The binder covers a mixed surface on a BLUF domain-containing protein from Pseudovibrio: a helical face bearing both nonpolar and acidic side chains, flanked by loops and strands. The binder itself is a 72-residue miniprotein with three helices. All structures here are models, and the effects on binding are estimates that no experiment has tested.

Target: MAVSQLCYRSRIHWPALKHDLEAEMDLTLTRIRRINSRVGVTGALILTDTHIFQLLEGPWTAVKHTFECVLQDRRHSHLTVVHNSAHDHQLFCGAWMQFFDLRKDEIRPSQLTHHLAGAEERLHRDEIMDLFYLLSLTLSEGRITQRVSLM

Starting binder: RRLSAIELLLQLLLFRRGKFRPGPYFRRVAKEELRRSEERLRRQARRKGMSPETYERILAAIRRVGDLIRRQ

Computed backbone of the complex, before any changes:
């Protein structure tokens, strides 16, 4: 059976946040995981200081349902679909939504932090998909929750 | 210090765009992480019945990042 794969980028919309970003992400992840569990969608979400990258995988009707819920969420804006295709393998099988929080990265000197904040808008769609492909490999062998800093 | 896979990829992609120049330590750690990623891919393909097409797509992603390291 074909697996639909939908990837998109969006900007965090600060004026719509009712709580700090940490609390808002906890609420968002809880909602997404609940929806995904109902419809059989898996995926991953990458959070930076300013952007969200998200990959959804599953049957198209289920992926579409989850995506429509995401579109109604006013806590982000400027959503751009960067990839939408059929696939024969779910990269994030066994996870309703894997979460990768780049904000807790201790490798960012002040200059690198500035460059990261600009890089999200300039990543090519192939580069975004490469990020998700490589992340999927780390999930199968353990968790990527540890932060690494350059010293 | 060690780098997570996503941190390594973001830094390499920023390097590709001229935003950051990796030193010898970063290159060594990045090469090791990429080698481990190929090992993980092979194990995953054996366990999950990954199609040759999907295997090649993921391998190509690893190889693209590796090419960036080698050109420097």
């Amino acid at each position: 059976m074909a697996v639909s794969q939908l990837c998109y980028r969006s900007r965090i919309h600060w004026p719509a946040l009712k709580h700090d970003l940490e609390a808002e992400m906890d609420l968002t992840l809880t909602r997404i995981r609940r929806i995904n569990s109902r419809v059989g969608v898996t995926g991953a979400l990458i959070l930076t200081d300013t952007h969200i990258f998200q990959l959804l995988e599953g049957p198209w009707t289920a992926v579409k349902h989850t995506f429509e819920c995401v579109l109604q969420d006013r806590r982000h804006s400027h959503l751009t679909v960067v990839h939408n295709s059929a696939h024969d393998h779910q990269l994030f099988c066994g996870a309703w939504m894997q979460f990768f929080d780049l904000r807790k990265d201790e490798i960012r000197p002040s200059q690198l932090t500035h460059h990261l904040a600009g890089a999200e808008e300039r990543l090519h769609r192939d580069e975004i998909m490469d990020l998700f492909y490589l992340l999927s490999l780390t999930l199968s062998e353990g968790r990527i929750t540890q932060r690494v800093s350059l010293m | 210090r060690r780098l997570s896979a996503i941190e390594l990829l973001l830094q390499l992609l920023l390097f590709r765009r001229g935003k950051f120049r990796p030193g010898p330590y970063f290159r060594r750690v990045a090469k090791e992480e990429l080698r481990r990623s190929e090992e993980r891919l092979r194990r995953q393909a054996r366990r999950k019945g990954m199609s040759p097409e999907t295997y090649e797509r993921i391998l190509a992603a690893i190889r693209r990042v590796g090419d960036l390291i080698r050109r420097q």

Each design is compared with the template, the best binder up to that point.

## Design 1: I6V and R17A

With I6V and R17A, both in helix 1, the binder is predicted to bind far better. Ile6 touches the target's Leu135, whereas Val6, in a shifted pose, also reaches Phe100, Leu131 and Leu134. Arg17 gives up a salt bridge to the target's Glu127 and a hydrogen bond to the Arg122 backbone, and Ala17 rests on Ala119. Smaller side chains may let the helix settle into the nonpolar patch, though neither substitution can be credited alone. This becomes the template.

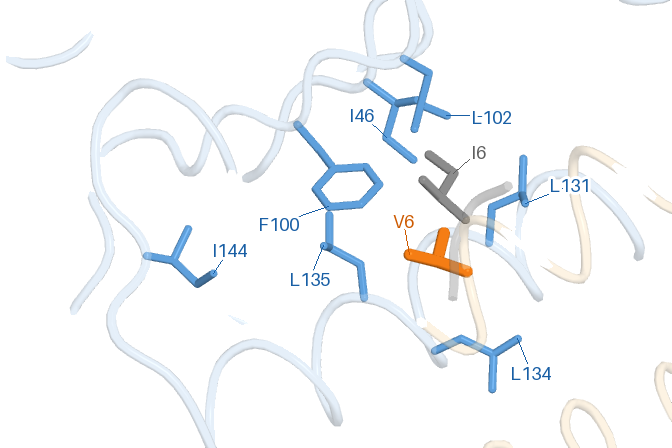
I6V, with the old side chain in gray, the new in orange, and target residues including Phe100, Leu131, Leu134 and Leu135 in blue. Throughout, dashed lines are the polar contacts of just the one model drawn; some don't hold up in repeat predictions, and the text doesn't count them.

## Design 2: A17S and S37L

A17S in helix 1 and S37L in helix 2 make the modelled interaction weaker. Leu37 improves on serine's glancing contact with the target's Leu137, but Ser17 leaves Ala119 and only grazes Arg122. The pose shifts, and binder Leu9, Leu13 and Arg40 lose contacts. A hydroxyl may suit position 17 less well than alanine's methyl, but either substitution could be responsible.

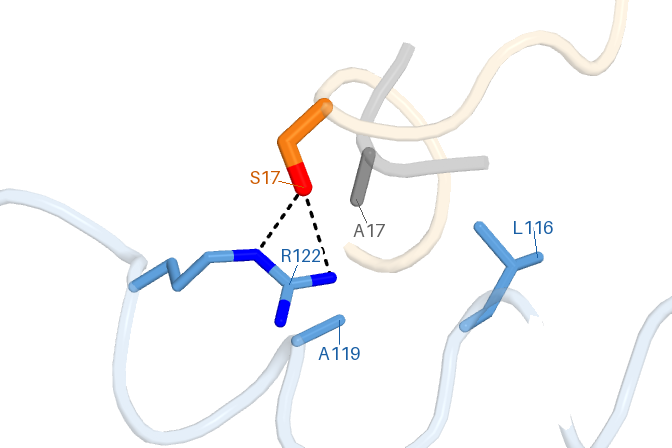
A17S beside the target's Leu116, Ala119 and Arg122.

## Design 3: S51L

S51L, in the loop between helices 2 and 3, ranks about the same. Leucine lies against the target's His89, which serine hardly reaches, while binder Glu53 loses a hydrogen bond to His87. Extra contact at this loop brings no evident benefit.

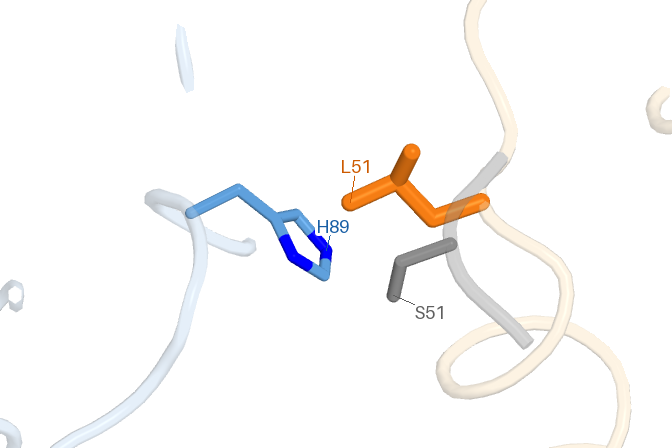
S51L next to the target's His89.

## Design 4: R40V

R40V in helix 2 leaves predicted binding essentially unchanged. Valine touches the target's Leu137 and Glu141, just as arginine does, which suggests that this contact needs neither a long side chain nor a positive charge.

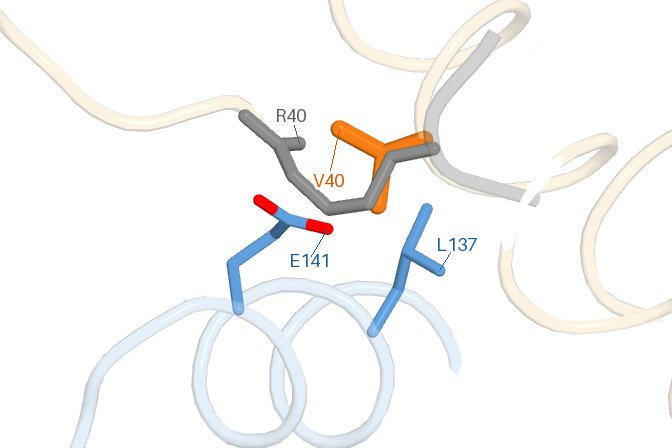
R40V with the target's Leu137 and Glu141.

## Design 5: L41E

One position along helix 2, L41E ranks far worse. Leu41 sits against the target's Leu137, and with glutamate the model finds no reliable binding pose. The likely cost is replacing a nonpolar contact with a carboxylate, which is expensive to remove from water.

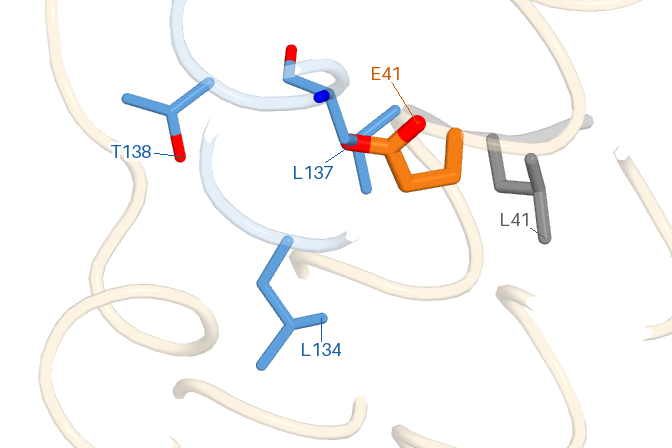
L41E laid onto the earlier design's pose, near the target's Leu134, Leu137 and Thr138.

## Design 6: E7Y

The modelled interaction gets weaker with E7Y in helix 1. Glu7 touches the target's Phe100, and tyrosine adds Leu102 and Asp105. Elsewhere, however, binder Ala5, Glu53 and Arg64 lose their contacts with Leu134, His87 and Asp130, respectively. The ring may gain its local contacts at the expense of the wider fit.

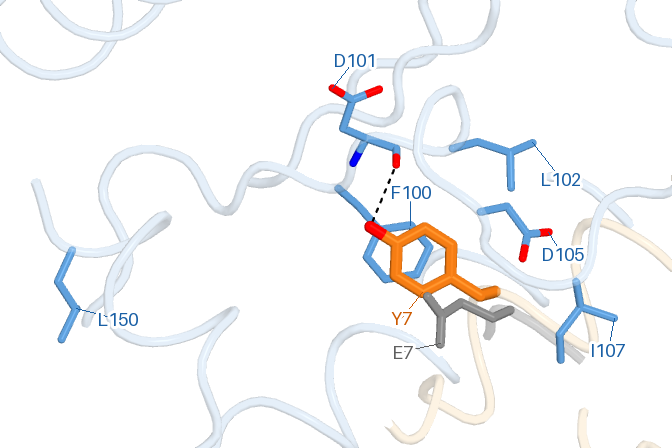
E7Y among target residues including Phe100, Leu102 and Asp105.

## Design 7: R57V and I62Y

Combining R57V and I62Y in helix 3 gives a binder predicted to bind far worse. In the template, Arg57 forms a salt bridge with the target's Asp130, hydrogen-bonds to the Asp126 backbone and lies against Tyr133, while Ile62 brushes Leu134 and Leu137. The variant has no dependable pose. Valine cannot make those polar bonds, and tyrosine may crowd its neighbors, but the two effects cannot be separated.

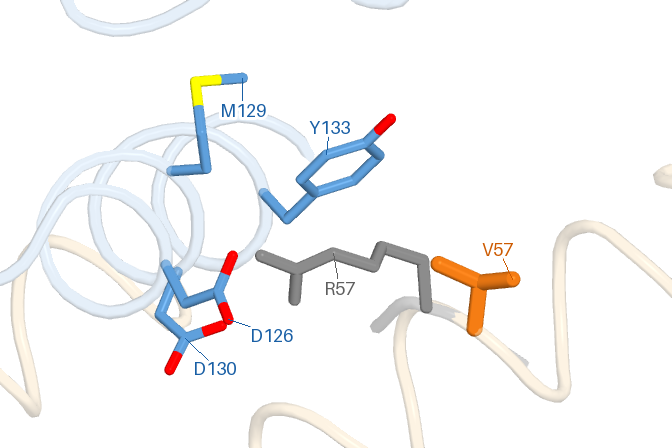
R57V laid onto the earlier design's pose, with the target's Asp126, Asp130 and Tyr133.

## Design 8: L41W and T54S

L41W in helix 2 with T54S in helix 3 also ranks far worse, and the model cannot place the binder with confidence. Thr54 only skims the target's His89 and Leu91, so suspicion falls on losing Leu41 against Leu137. Taken with L41E, this suggests that size matters as well as nonpolar character, although T54S may contribute.

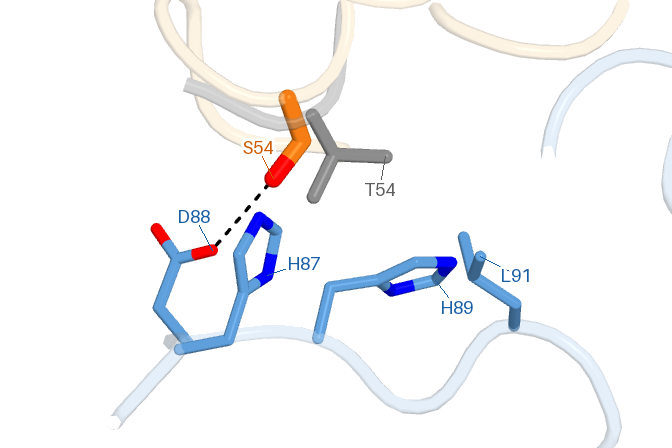
T54S near the target's His87, Asp88, His89 and Leu91.

## Design 9: G18N

G18N in helix 1 makes the modelled interaction stronger. Gly18 lightly touches the target's His115 and Leu116, and Asn18 has no consistent partner, so local contacts do not explain the gain. The pose shifts, letting binder Glu53 hydrogen-bond to the Asp88 backbone and Arg57 to His87, while Phe20 leaves Leu112 and His115. Replacing a flexible glycine might steady the helix. This is the new template.

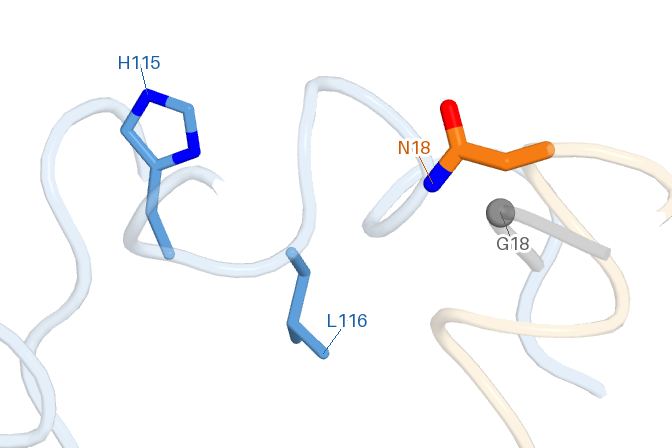
G18N beside the target's His115 and Leu116.

## Design 10: A5M, L13S and S51D

A5M and L13S in helix 1, together with S51D in the loop, rank worse. Met5 and Asp51 keep their predecessors' target partners, Leu134 and His89. Ser13 gains a hydrogen bond to the target's Glu127 but loses leucine's contact with Leu123, and in the shifted pose binder Glu53 parts from Asp88. The new bond may not repay the lost packing, though no single cause is isolated.

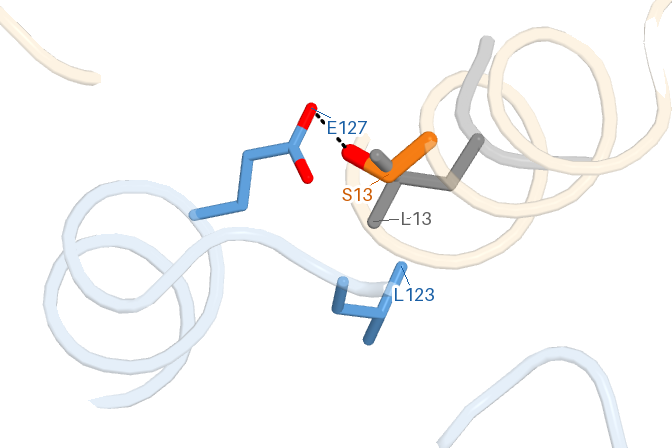
L13S with the target's Leu123 and Glu127.

## Design 11: L10Y, Q11E and F15M

With L10Y, Q11E and F15M, all in helix 1, the binder is predicted to bind better. Tyr10 keeps leucine's contacts with the target's Leu102 and Leu131, trades Leu116 for Thr48, and hydrogen-bonds to Glu120. Where Gln11 touches the target's Leu112, Glu11 forms a salt bridge with Arg108 and meets Ser110. Met15 reaches Gln111, whereas Phe15 has no regular partner.

The pose shifts again. Tyrosine plausibly suits a site with both nonpolar and acidic neighbors, and glutamate complements arginine, but the credit belongs to the group. All three substitutions enter the template.

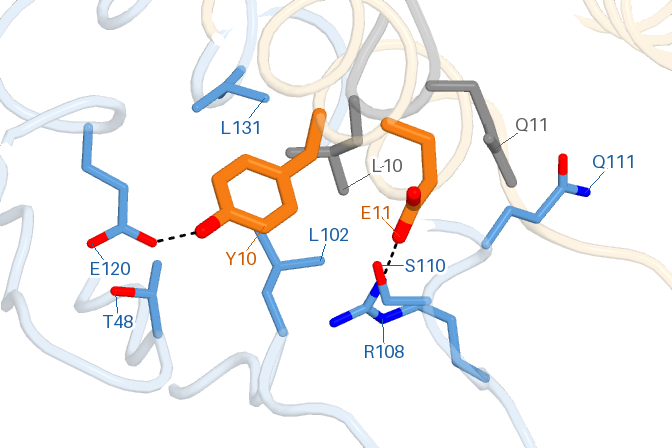
L10Y and Q11E with target residues including Leu102, Arg108, Glu120 and Leu131.

## Design 12: Q44E

Q44E in helix 2 makes no appreciable difference to the ranking. Gln44 hydrogen-bonds to the target's Ser140 and the Leu137 backbone. Glutamate touches both residues without those bonds, so they appear to be dispensable.

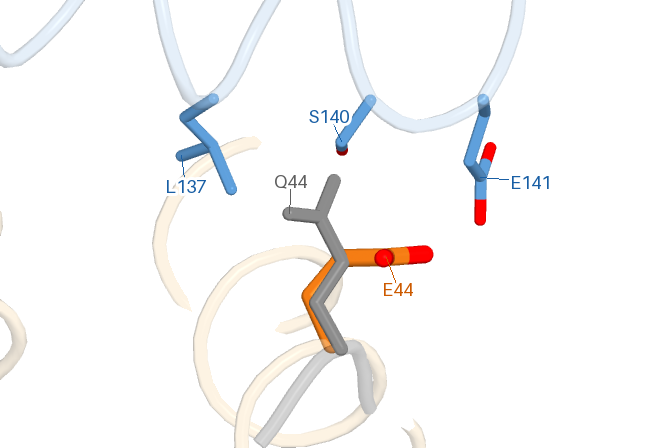
Q44E near the target's Leu137, Ser140 and Glu141.

## Design 13: R1E

Predicted binding holds level with R1E at the binder's N-terminus. Arg1 rests on the target's Ile107, while Glu1 finds no lasting contact. Tolerance of a reversed charge suggests that this end residue contributes little.

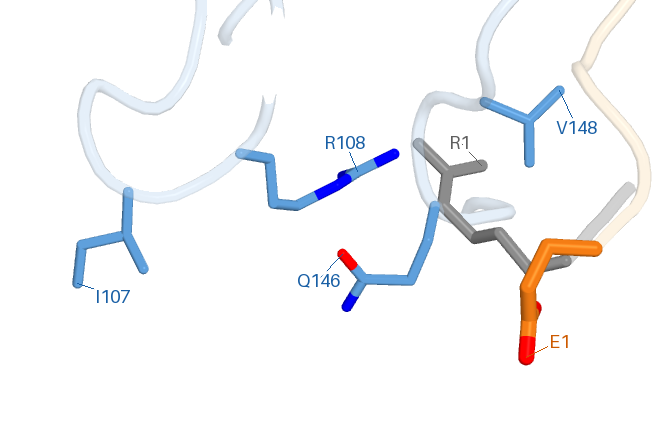
R1E with target residues including Ile107 and Arg108.

## Design 14: R64Y

R64Y in helix 3 ranks on a par with the template. Arginine's salt bridge to the target's Asp130 gives way to tyrosine's packing and hydrogen bond with Glu127. One polar interaction with this acidic patch seems able to replace another.

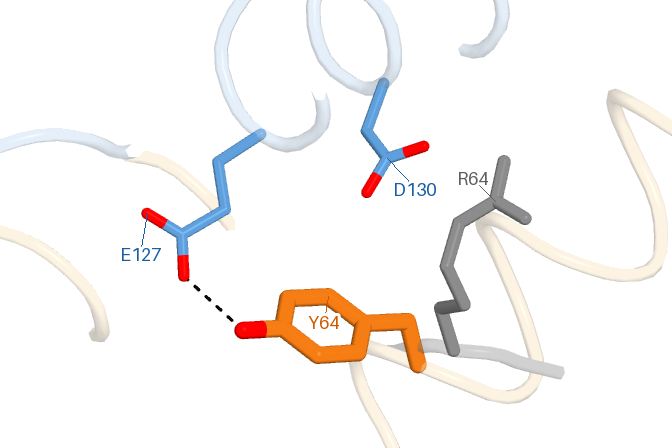
R64Y beside the target's Glu127 and Asp130.

## Design 15: L3Y and Q44R

L3Y near the N-terminus and Q44R in helix 2 leave the modelled interaction about as strong. Tyr3 keeps leucine's contact with the target's Arg108 and adds Leu112. Arg44 still bonds to the Leu137 backbone but swaps Ser140 for the Ser136 backbone. Position 44 thus appears to accept either charge.

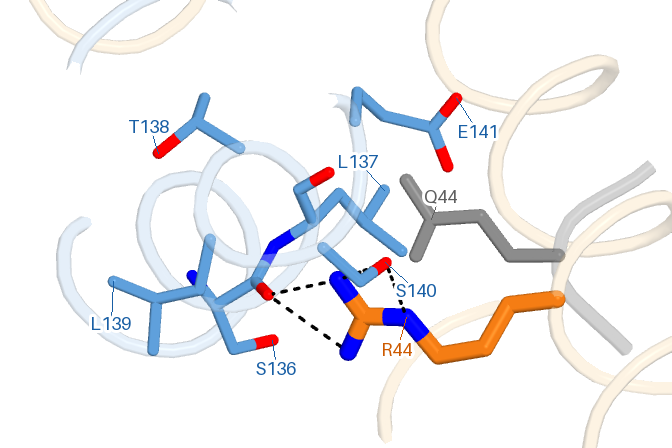
Q44R with target residues including Ser136, Leu137 and Ser140.

## Design 16: R1S, L14F and F26N

The combination of R1S at the N-terminus, L14F in helix 1 and F26N in helix 2 is predicted to bind worse. Ser1 and Asn26 lose the contacts with the target's Ile107 and Gln111. Leu14 grazes Leu112, His115, Ala119 and Glu120, but Phe14 meets Thr138 in a different pose altogether. Since position 1 tolerates glutamate, added bulk at 14 or the lost ring at 26 is the likelier cause.

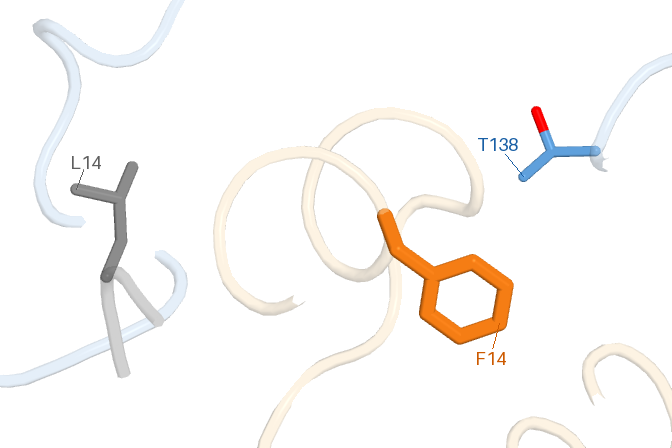
L14F by the target's Thr138, with the old binder laid onto the new pose.

## Design 17: K48R, E53Q and R57E

K48R in helix 2, with E53Q and R57E in helix 3, produces no clear change in rank. Arg48 brushes the target's Ser140, where lysine has no steady partner. Gln53 removes a negative charge near the target's Asp88 and keeps the bond to its backbone, but loses His87. Glu57 bonds to His87 in place of arginine's bond to Tyr133, while still touching that ring. These exchanges may cancel out.

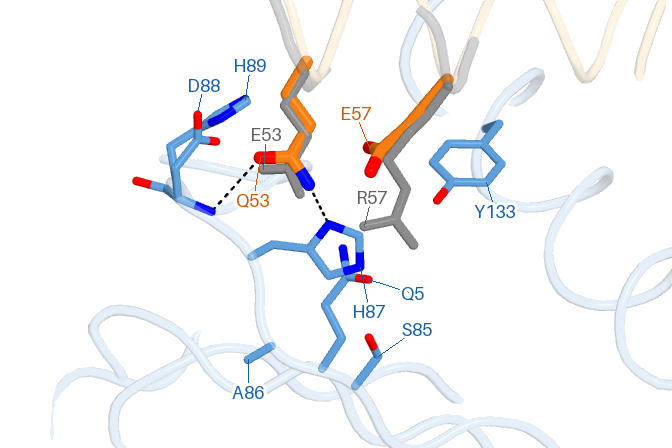
E53Q and R57E among target residues including His87, Asp88 and Tyr133.

## Design 18: N18Y

N18Y in helix 1 is predicted to bind about equally well. In the current template, Asn18 touches the target's Leu112, His115 and Leu116 and bonds to the Leu116 backbone, whereas Tyr18 lies on Ala119. That such different side chains perform alike fits the idea that replacing glycine matters more than any particular contact.

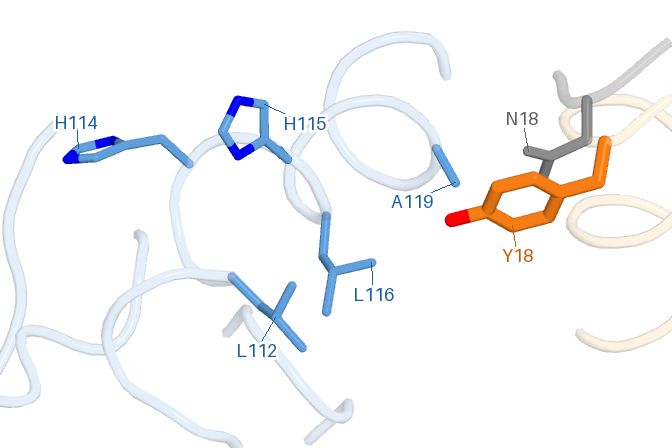
N18Y with target residues including Leu112, His115, Leu116 and Ala119.

## What the target wants

Design 11 is the best overall, ranking far better than the starting binder and carrying I6V, L10Y, Q11E, F15M, R17A and G18N.

Final binder: RRLSAVELLYELLLMRANKFRPGPYFRRVAKEELRRSEERLRRQARRKGMSPETYERILAAIRRVGDLIRRQ

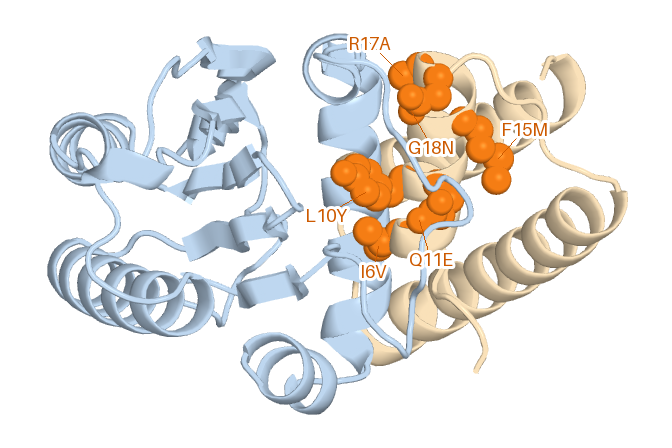
The final complex, with the target in pale blue, the binder in pale orange and the side chains that differ from the start as orange spheres.

The predictions favor a closely fitted helix 1, where all the retained substitutions lie. They point to a compact nonpolar residue at binder position 6 against the target's Phe100, Leu134 and Leu135, and to alanine at 17 against Ala119. Binder Tyr10 offers both packing and a hydrogen bond to the target's Glu120, Glu11 pairs with Arg108, and Met15 meets Gln111. These preferences come from grouped substitutions. Asparagine or tyrosine serves at 18.

On helix 2, the models favor keeping Leu41 against the target's Leu137, while helix 3 meets Asp130, Tyr133 and His87 with partly interchangeable polar contacts. Binder positions 1, 40, 44, 51 and 64 tolerate change. The predictions argue against glutamate at 41 and tyrosine at 7 and, less certainly, against large rings at 14, 41 or 62, serine at 13 or 17, and valine at 57.